# Reading a minibinder's interface with a Clostridium bacteriocin, mutant by mutant

The starting design was a helical, 70-residue minibinder that lay across the strands of its target, a bacteriocin from Clostridium.

Target sequence: MKKKKCLSAVLFDIGLVSTLSISASAYSLIGKCNGVGCEAQLNVSGNKFRAGTYASQTMAKISVTLDGESEWWADKDIQQNKKEAYTYATIKTLNAWSTHHADNNRGDDFNRSIGYQNGNFFRK

Starting binder: MTAEELEKLLKEADQEPGKMEQLFEYLAKKDPEGIAKLFKELAEKSEDGKRDFRLWRNWREYMEDVRQNQ

The binder's fourth helix ran along the sheet, with Leu55, Asn58, Trp59 and Tyr62 around target Tyr88 and its far end against target Ser45. From the second helix, Met20 and Glu21 met target Tyr86. Binder Asp14, Glu16, Glu21, Arg51 and Arg54 formed salt bridges with target Lys82, Lys83, Arg50, Asp77 and Asp75, respectively.

All structures and changes in binding here were predicted, not measured. Each mutant was built on, and compared with, the best design so far, called the template. Mutated positions are always the binder's.

## 1. Gly18

Serine in place of Gly18 had an unfavorable predicted effect on binding. The backbone of this loop glycine had hydrogen-bonded to target Glu84, and the mutant could not be placed reliably. The loop may need a backbone shape that glycine adopts more easily.

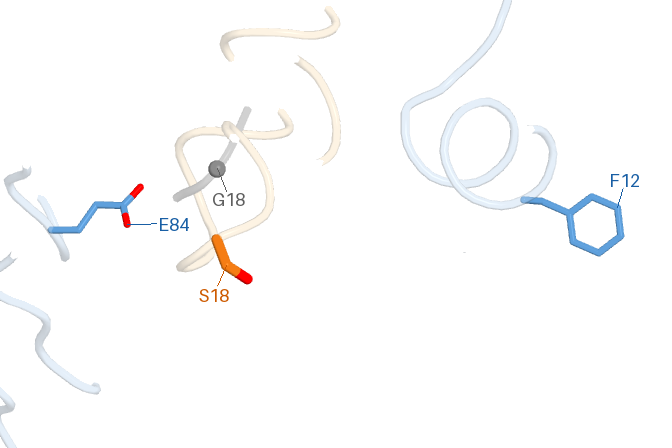
Serine in place of Gly18 near target Phe12 and Glu84, with the old side chain gray, the new one orange and target residues blue. Each close-up shows one of several predicted models, with close polar atoms joined by dashes; the discussion ignores those that don't recur across predictions.

## 2. Tyr62 and Asp65

Relative to the template, aspartate in place of Tyr62 with serine in place of Asp65 greatly weakened the predicted association. Tyr62 had rested against target Lys48, Phe49, Arg50 and Tyr88, and Asp65 against target Ser45 and Lys48. No dependable pose emerged. Losing the broad aromatic ring was a plausible cause, but neither mutation was tested alone.

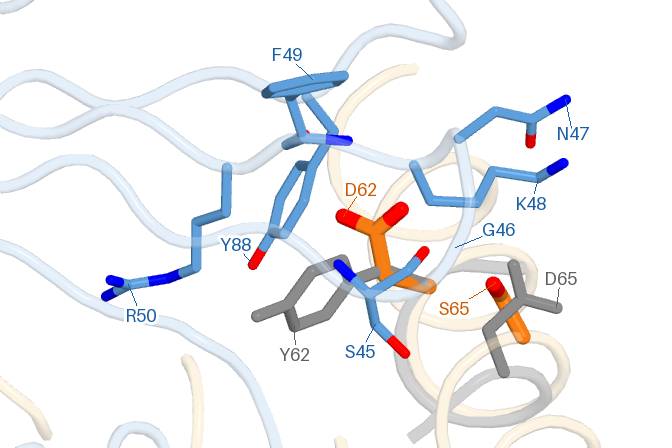
Aspartate 62 and serine 65, overlaid on the earlier pose, near target Ser45, Lys48, Arg50 and Tyr88.

## 3. Asp65

For glutamate in place of Asp65, the computed call was improved binding. Glu65 kept the backbone hydrogen bond to target Ser45 and the packing on Ser45 and Lys48, and also reached target Gly46. Elsewhere, binder Ala13 picked up target Leu7. The extra methylene probably let the side chain cover more surface while keeping a negative charge near the lysine. This mutant became the template.

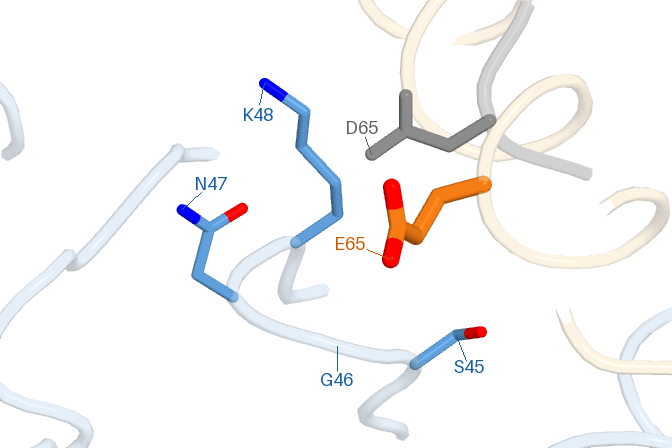
Glutamate in place of Asp65 beside target Ser45, Gly46, Asn47 and Lys48.

## 4. Met63

As far as predicted binding went, valine in place of Met63 was very detrimental. Met63 had no consistent target contact, yet the mutant's placement became uncertain. Beta-branched valine suits helices less well than methionine, so it may have disturbed the fourth helix next to binder Tyr62.

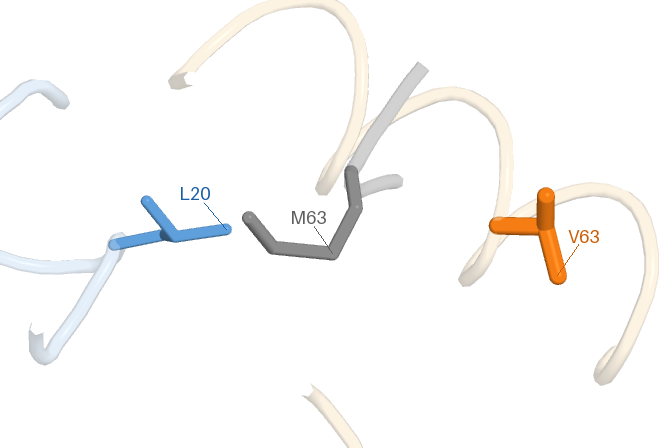
Valine in place of Met63, overlaid on the earlier pose, with target Leu20.

## 5. Glu25 and Val66

The model said that valine in place of Glu25 with glutamine in place of Val66 weakened the interface substantially. Glu25 had grazed target Leu20, while Val25 made no lasting contact. Val66 had only brushed target Ser23, Ala24 and Ser45, whereas Gln66 lay against target Ile22 and made a backbone hydrogen bond to Ser45. Binder Arg54 and Tyr62 gained contacts too, so the contacts did not explain the drop.

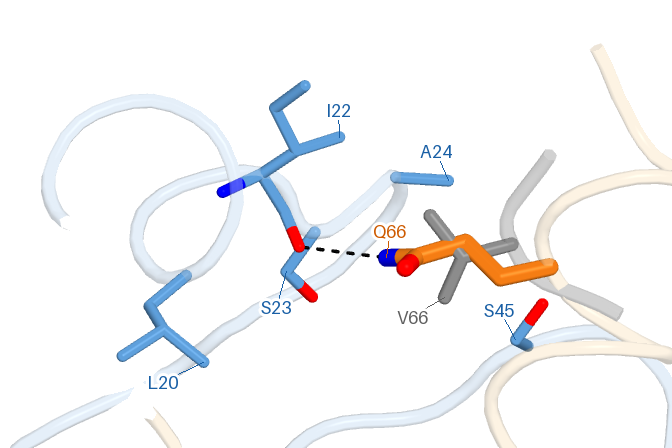
Glutamine in place of Val66 near target Ile22, Ser23, Ala24 and Ser45.

## 6. Asn58

Lysine in place of Asn58 had a strongly unfavorable predicted effect. Asn58 had sat against target Tyr88 in the fourth helix. The mutant gave no trustworthy pose, so what the longer, positive side chain did there was unclear.

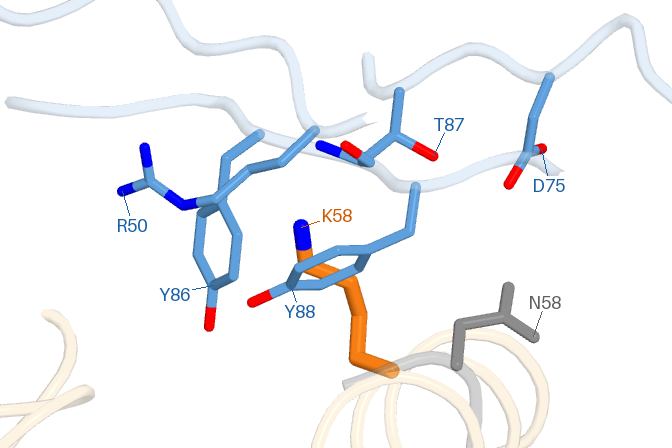
Lysine in place of Asn58, overlaid on the earlier pose, near target Arg50, Asp75 and Tyr88.

## 7. Pro32 and Asn58

Against the template, alanine in place of Pro32 with lysine in place of Asn58 sharply weakened the modelled association. Pro32, in the third helix, had no regular contact with the target. The pose was again unresolved, so the alanine did not offset the predicted loss seen with Lys58 alone.

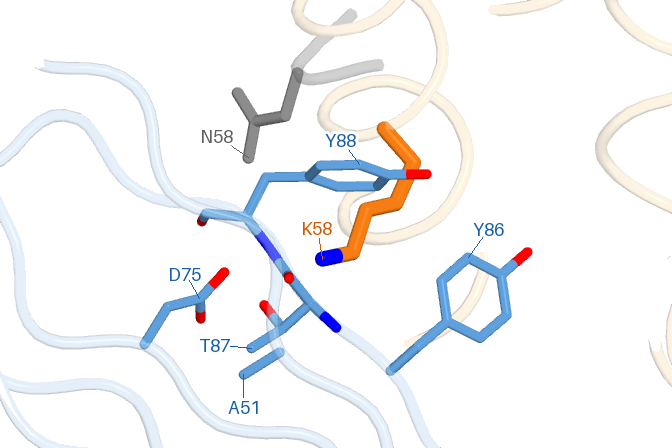
Lysine in place of Asn58 in the double mutant, overlaid on the earlier pose, near target Asp75, Thr87 and Tyr88.

## 8. Asp52

With arginine in place of Asp52, the prediction was weaker binding. Neither residue held a target contact from this spot in the fourth helix. However, binder Glu12 and Ala13 let go of target Leu7, and binder Asp14 lost its salt bridge to target Lys82. Reversing a charge beside binder Arg51 may have shifted the binder indirectly.

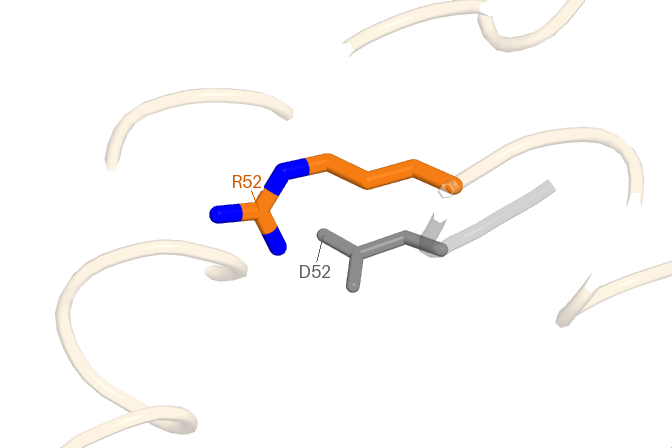
Arginine in place of Asp52, with no target residue close enough to be drawn.

## 9. Arg67

For computed binding, isoleucine in place of Arg67 was highly detrimental. Arg67, late in the fourth helix, had not consistently touched the target, and the mutant had no reliable pose. The contacts offered no explanation, though a branched hydrophobic residue may have suited this helix end poorly.

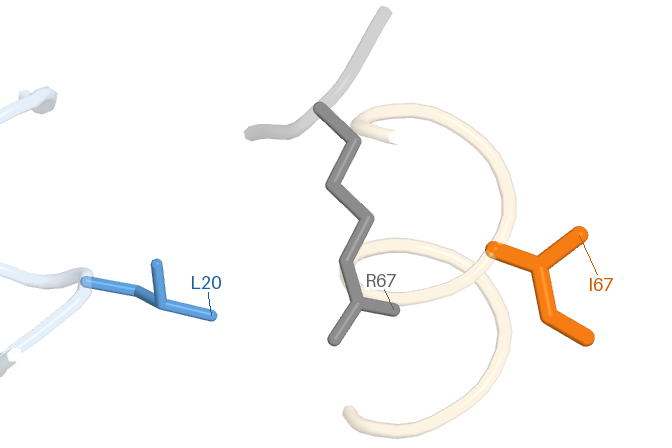
Isoleucine in place of Arg67, overlaid on the earlier pose, with target Leu20.

## 10. Glu65

According to the model, phenylalanine in place of Glu65 greatly weakened the interface. The ring still lay against target Ser45, Gly46 and Lys48, but the hydrogen bonds to Ser45 from both position 65 and binder Asn69 disappeared. Binder Tyr26 also left target Val10 and Ile14. This polar patch seemingly wanted a flexible acid rather than sheer bulk.

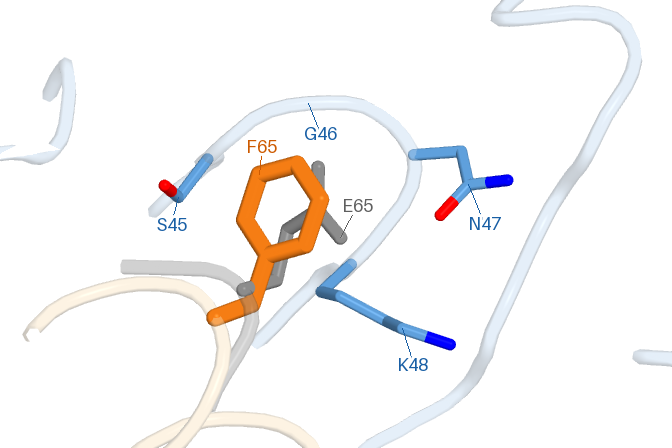
Phenylalanine in place of Glu65 beside target Ser45, Gly46, Asn47 and Lys48.

## 11. Ala13

Leucine in place of Ala13 was roughly neutral for predicted binding. This first-helix position traded target Leu7 for target Leu11 and Ile14, and binder Leu9, Glu12 and Leu23 gained contacts along the same stretch. Leucine suited those greasy neighbors chemically, but the added packing brought no clear benefit, and the template stayed.

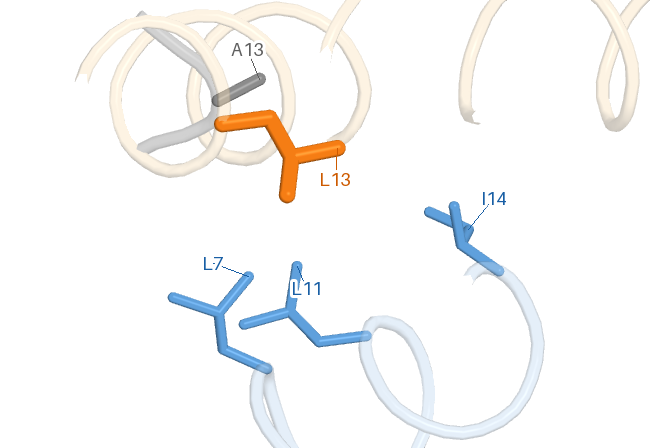
Leucine in place of Ala13 near target Leu7, Leu11 and Ile14.

## 12. Glu12 and Met63

Compared with the template, arginine in place of Glu12 with leucine in place of Met63 left the predicted association far weaker. Glu12 had touched target Leu7 and hydrogen-bonded to its backbone, while Met63 had no steady partner. The mutant could not be positioned with confidence. Leucine favors helices, so branching could not explain this loss at position 63, and the charge reversal may have contributed.

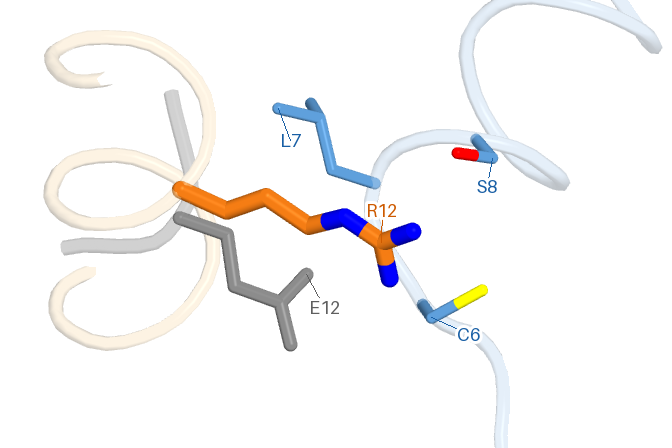
Arginine in place of Glu12, overlaid on the earlier pose, near target Cys6, Leu7 and Ser8.

## 13. Val66

For glutamine in place of Val66, now alone, the computed call was much weaker binding. Gln66 only skimmed target Ala24 and Ser45. Binder Tyr62 gained contact with Ser45, but Asn69 lost its hydrogen bond there and Ala13 left target Leu7. Both Gln66 mutants fared badly, suggesting that a compact residue fitted better.

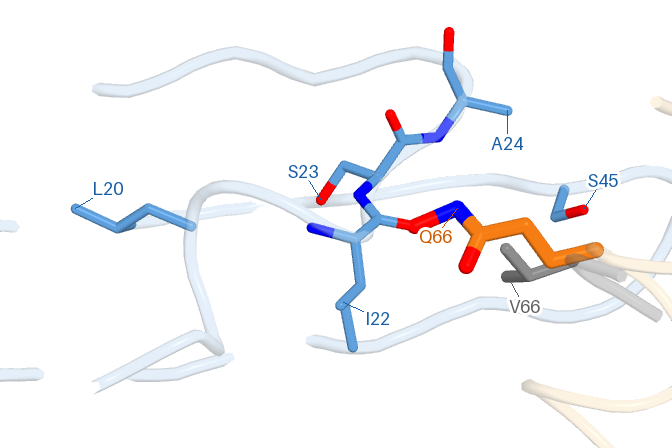
Glutamine in place of Val66 near target Ile22, Ser23, Ala24 and Ser45.

## 14. Glu21 and Val66

In terms of modelled binding, glutamine in place of Glu21 with isoleucine in place of Val66 was very detrimental. Glu21 had paired with target Arg50, rested on target Tyr86 and hydrogen-bonded to target Tyr88, while Val66 had been marginal. No reliable pose remained. Neutral glutamine cannot form the salt bridge, making it the likelier cause, though the isoleucine could have shared the blame.

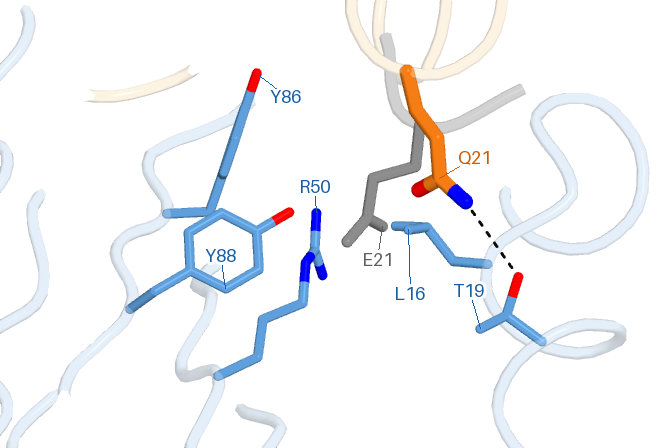
Glutamine in place of Glu21 near target Arg50, Tyr86 and Tyr88.

## 15. Ala13 and Glu25

The model had glutamine in place of Ala13 with lysine in place of Glu25 weakening the interface severely. The original residues had touched target Leu7 and, faintly, target Leu20, and the mutant's pose was uncertain. Polar bulk beside Leu7 or the reversed charge might have been responsible.

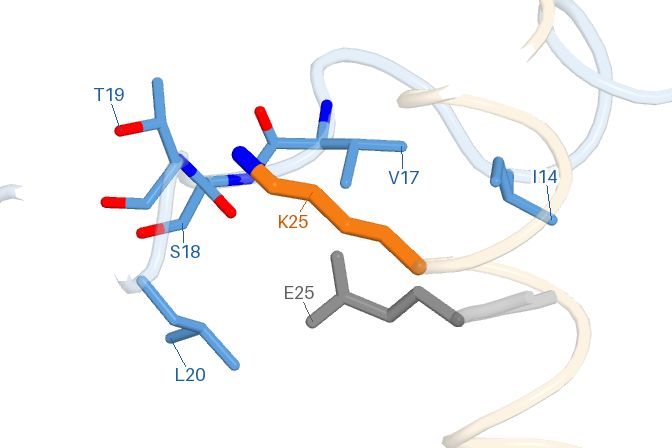
Lysine in place of Glu25, overlaid on the earlier pose, near target Ile14, Val17 and Leu20.

## 16. Lys29 and Asn58

Glutamate in place of Lys29 with lysine in place of Asn58 had a strongly favorable predicted effect. Lys58 kept the packing on target Tyr88, hydrogen-bonded to its backbone and reached target Asp75 for a salt bridge. Binder Glu61 gained target Lys48, while Glu12 and Ala13 left target Leu7.

Position 29, in the second helix, had no stable target contact before or after, yet Lys58 had fared badly without Glu29. The glutamate perhaps balanced the added positive charge or steadied the fold, but it was never tested alone. The pair joined Glu65 in the new template.

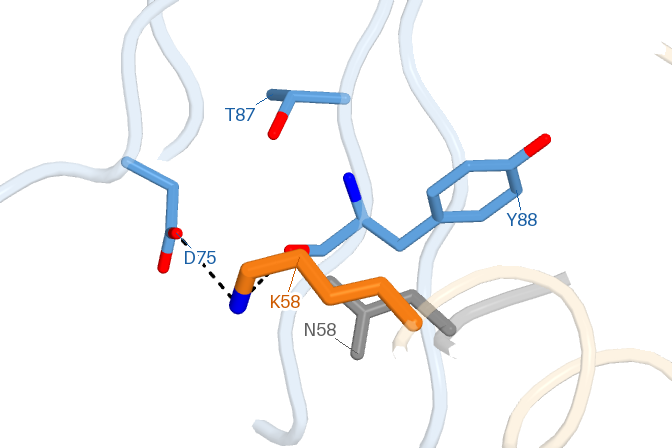
Lysine in place of Asn58 beside target Asp75, Thr87 and Tyr88.

## 17. Lys30 and Lys37

Relative to this template, leucine in place of Lys30 with glutamate in place of Lys37 greatly weakened the predicted association. Neither lysine, in the second and third helices respectively, had held on to the target. The mutant lacked a dependable pose, and the contacts did not reveal why.

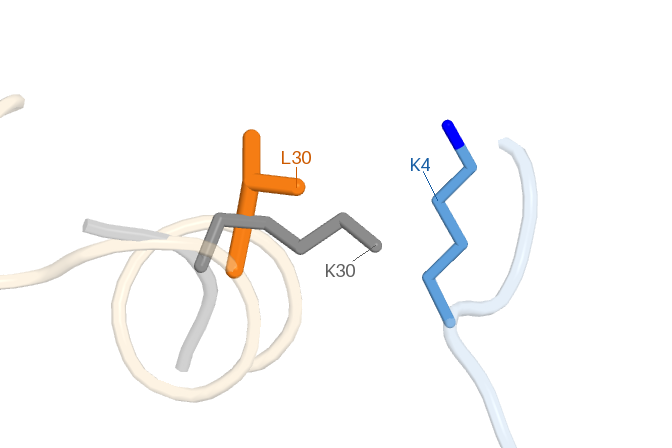
Leucine in place of Lys30 in the double mutant, overlaid on the earlier pose, with target Lys4.

## 18. Lys30

For leucine in place of Lys30 alone, the prediction was again far weaker binding. The pose was still unresolved, so this mutation sufficed without Glu37. Since Lys30 had no consistent target partner, its role may have lain within the binder.

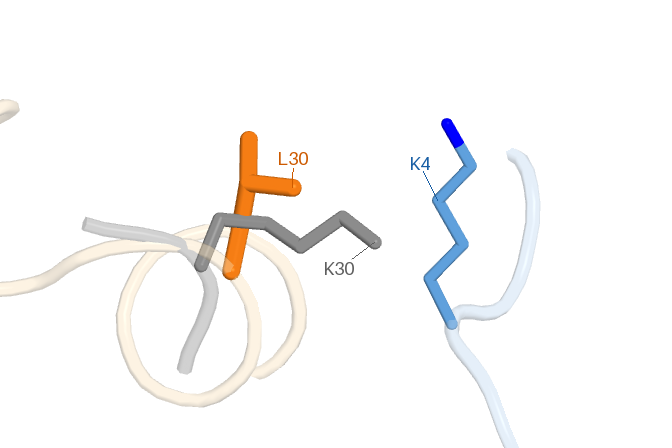
Leucine in place of Lys30, overlaid on the earlier pose, with target Lys4.

## What this target wanted

The best design was mutant 16, carrying Glu29, Lys58 and Glu65. Its interface was modelled with confidence, and its predicted binding was far better than the starting design's.

Final binder: MTAEELEKLLKEADQEPGKMEQLFEYLAEKDPEGIAKLFKELAEKSEDGKRDFRLWRKWREYMEEVRQNQ

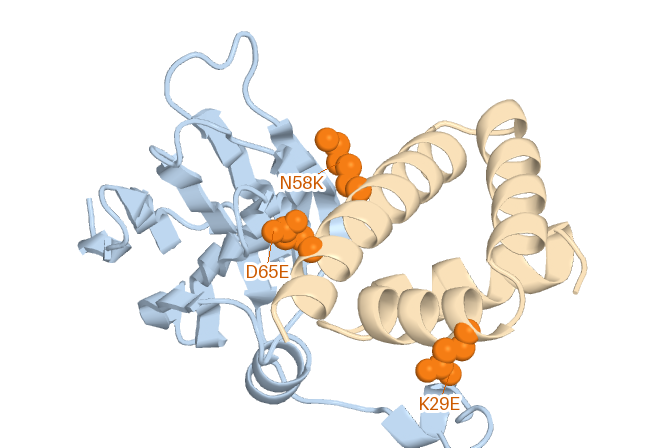
The final complex, with the target pale blue, the binder pale orange and side chains that differ from the start as orange spheres.

The predictions favored a hydrophobic and aromatic center, with binder Met20, Leu55, Trp59 and Tyr62 covering target Tyr86 and Tyr88, although none of these was mutated alone. Around it they favored matched charges: binder Asp14, Glu16 and Glu21 facing target Lys82, Lys83 and Arg50, and binder Arg51 facing target Asp77. Lysine at 58 suited target Asp75, but was favored only alongside Glu29. At target Ser45 and Lys48, they preferred glutamate at 65, with compact Val66 and hydrogen-bonding Asn69 close by.

The predictions argued against serine at the loop's Gly18, phenylalanine at 65 and glutamine at 66, and gave no clear reward for more hydrophobic packing at 13. They also warned against treating positions outside the interface as free, since single mutations at binder Lys30, Asp52, Met63 and Arg67 all reduced computed binding.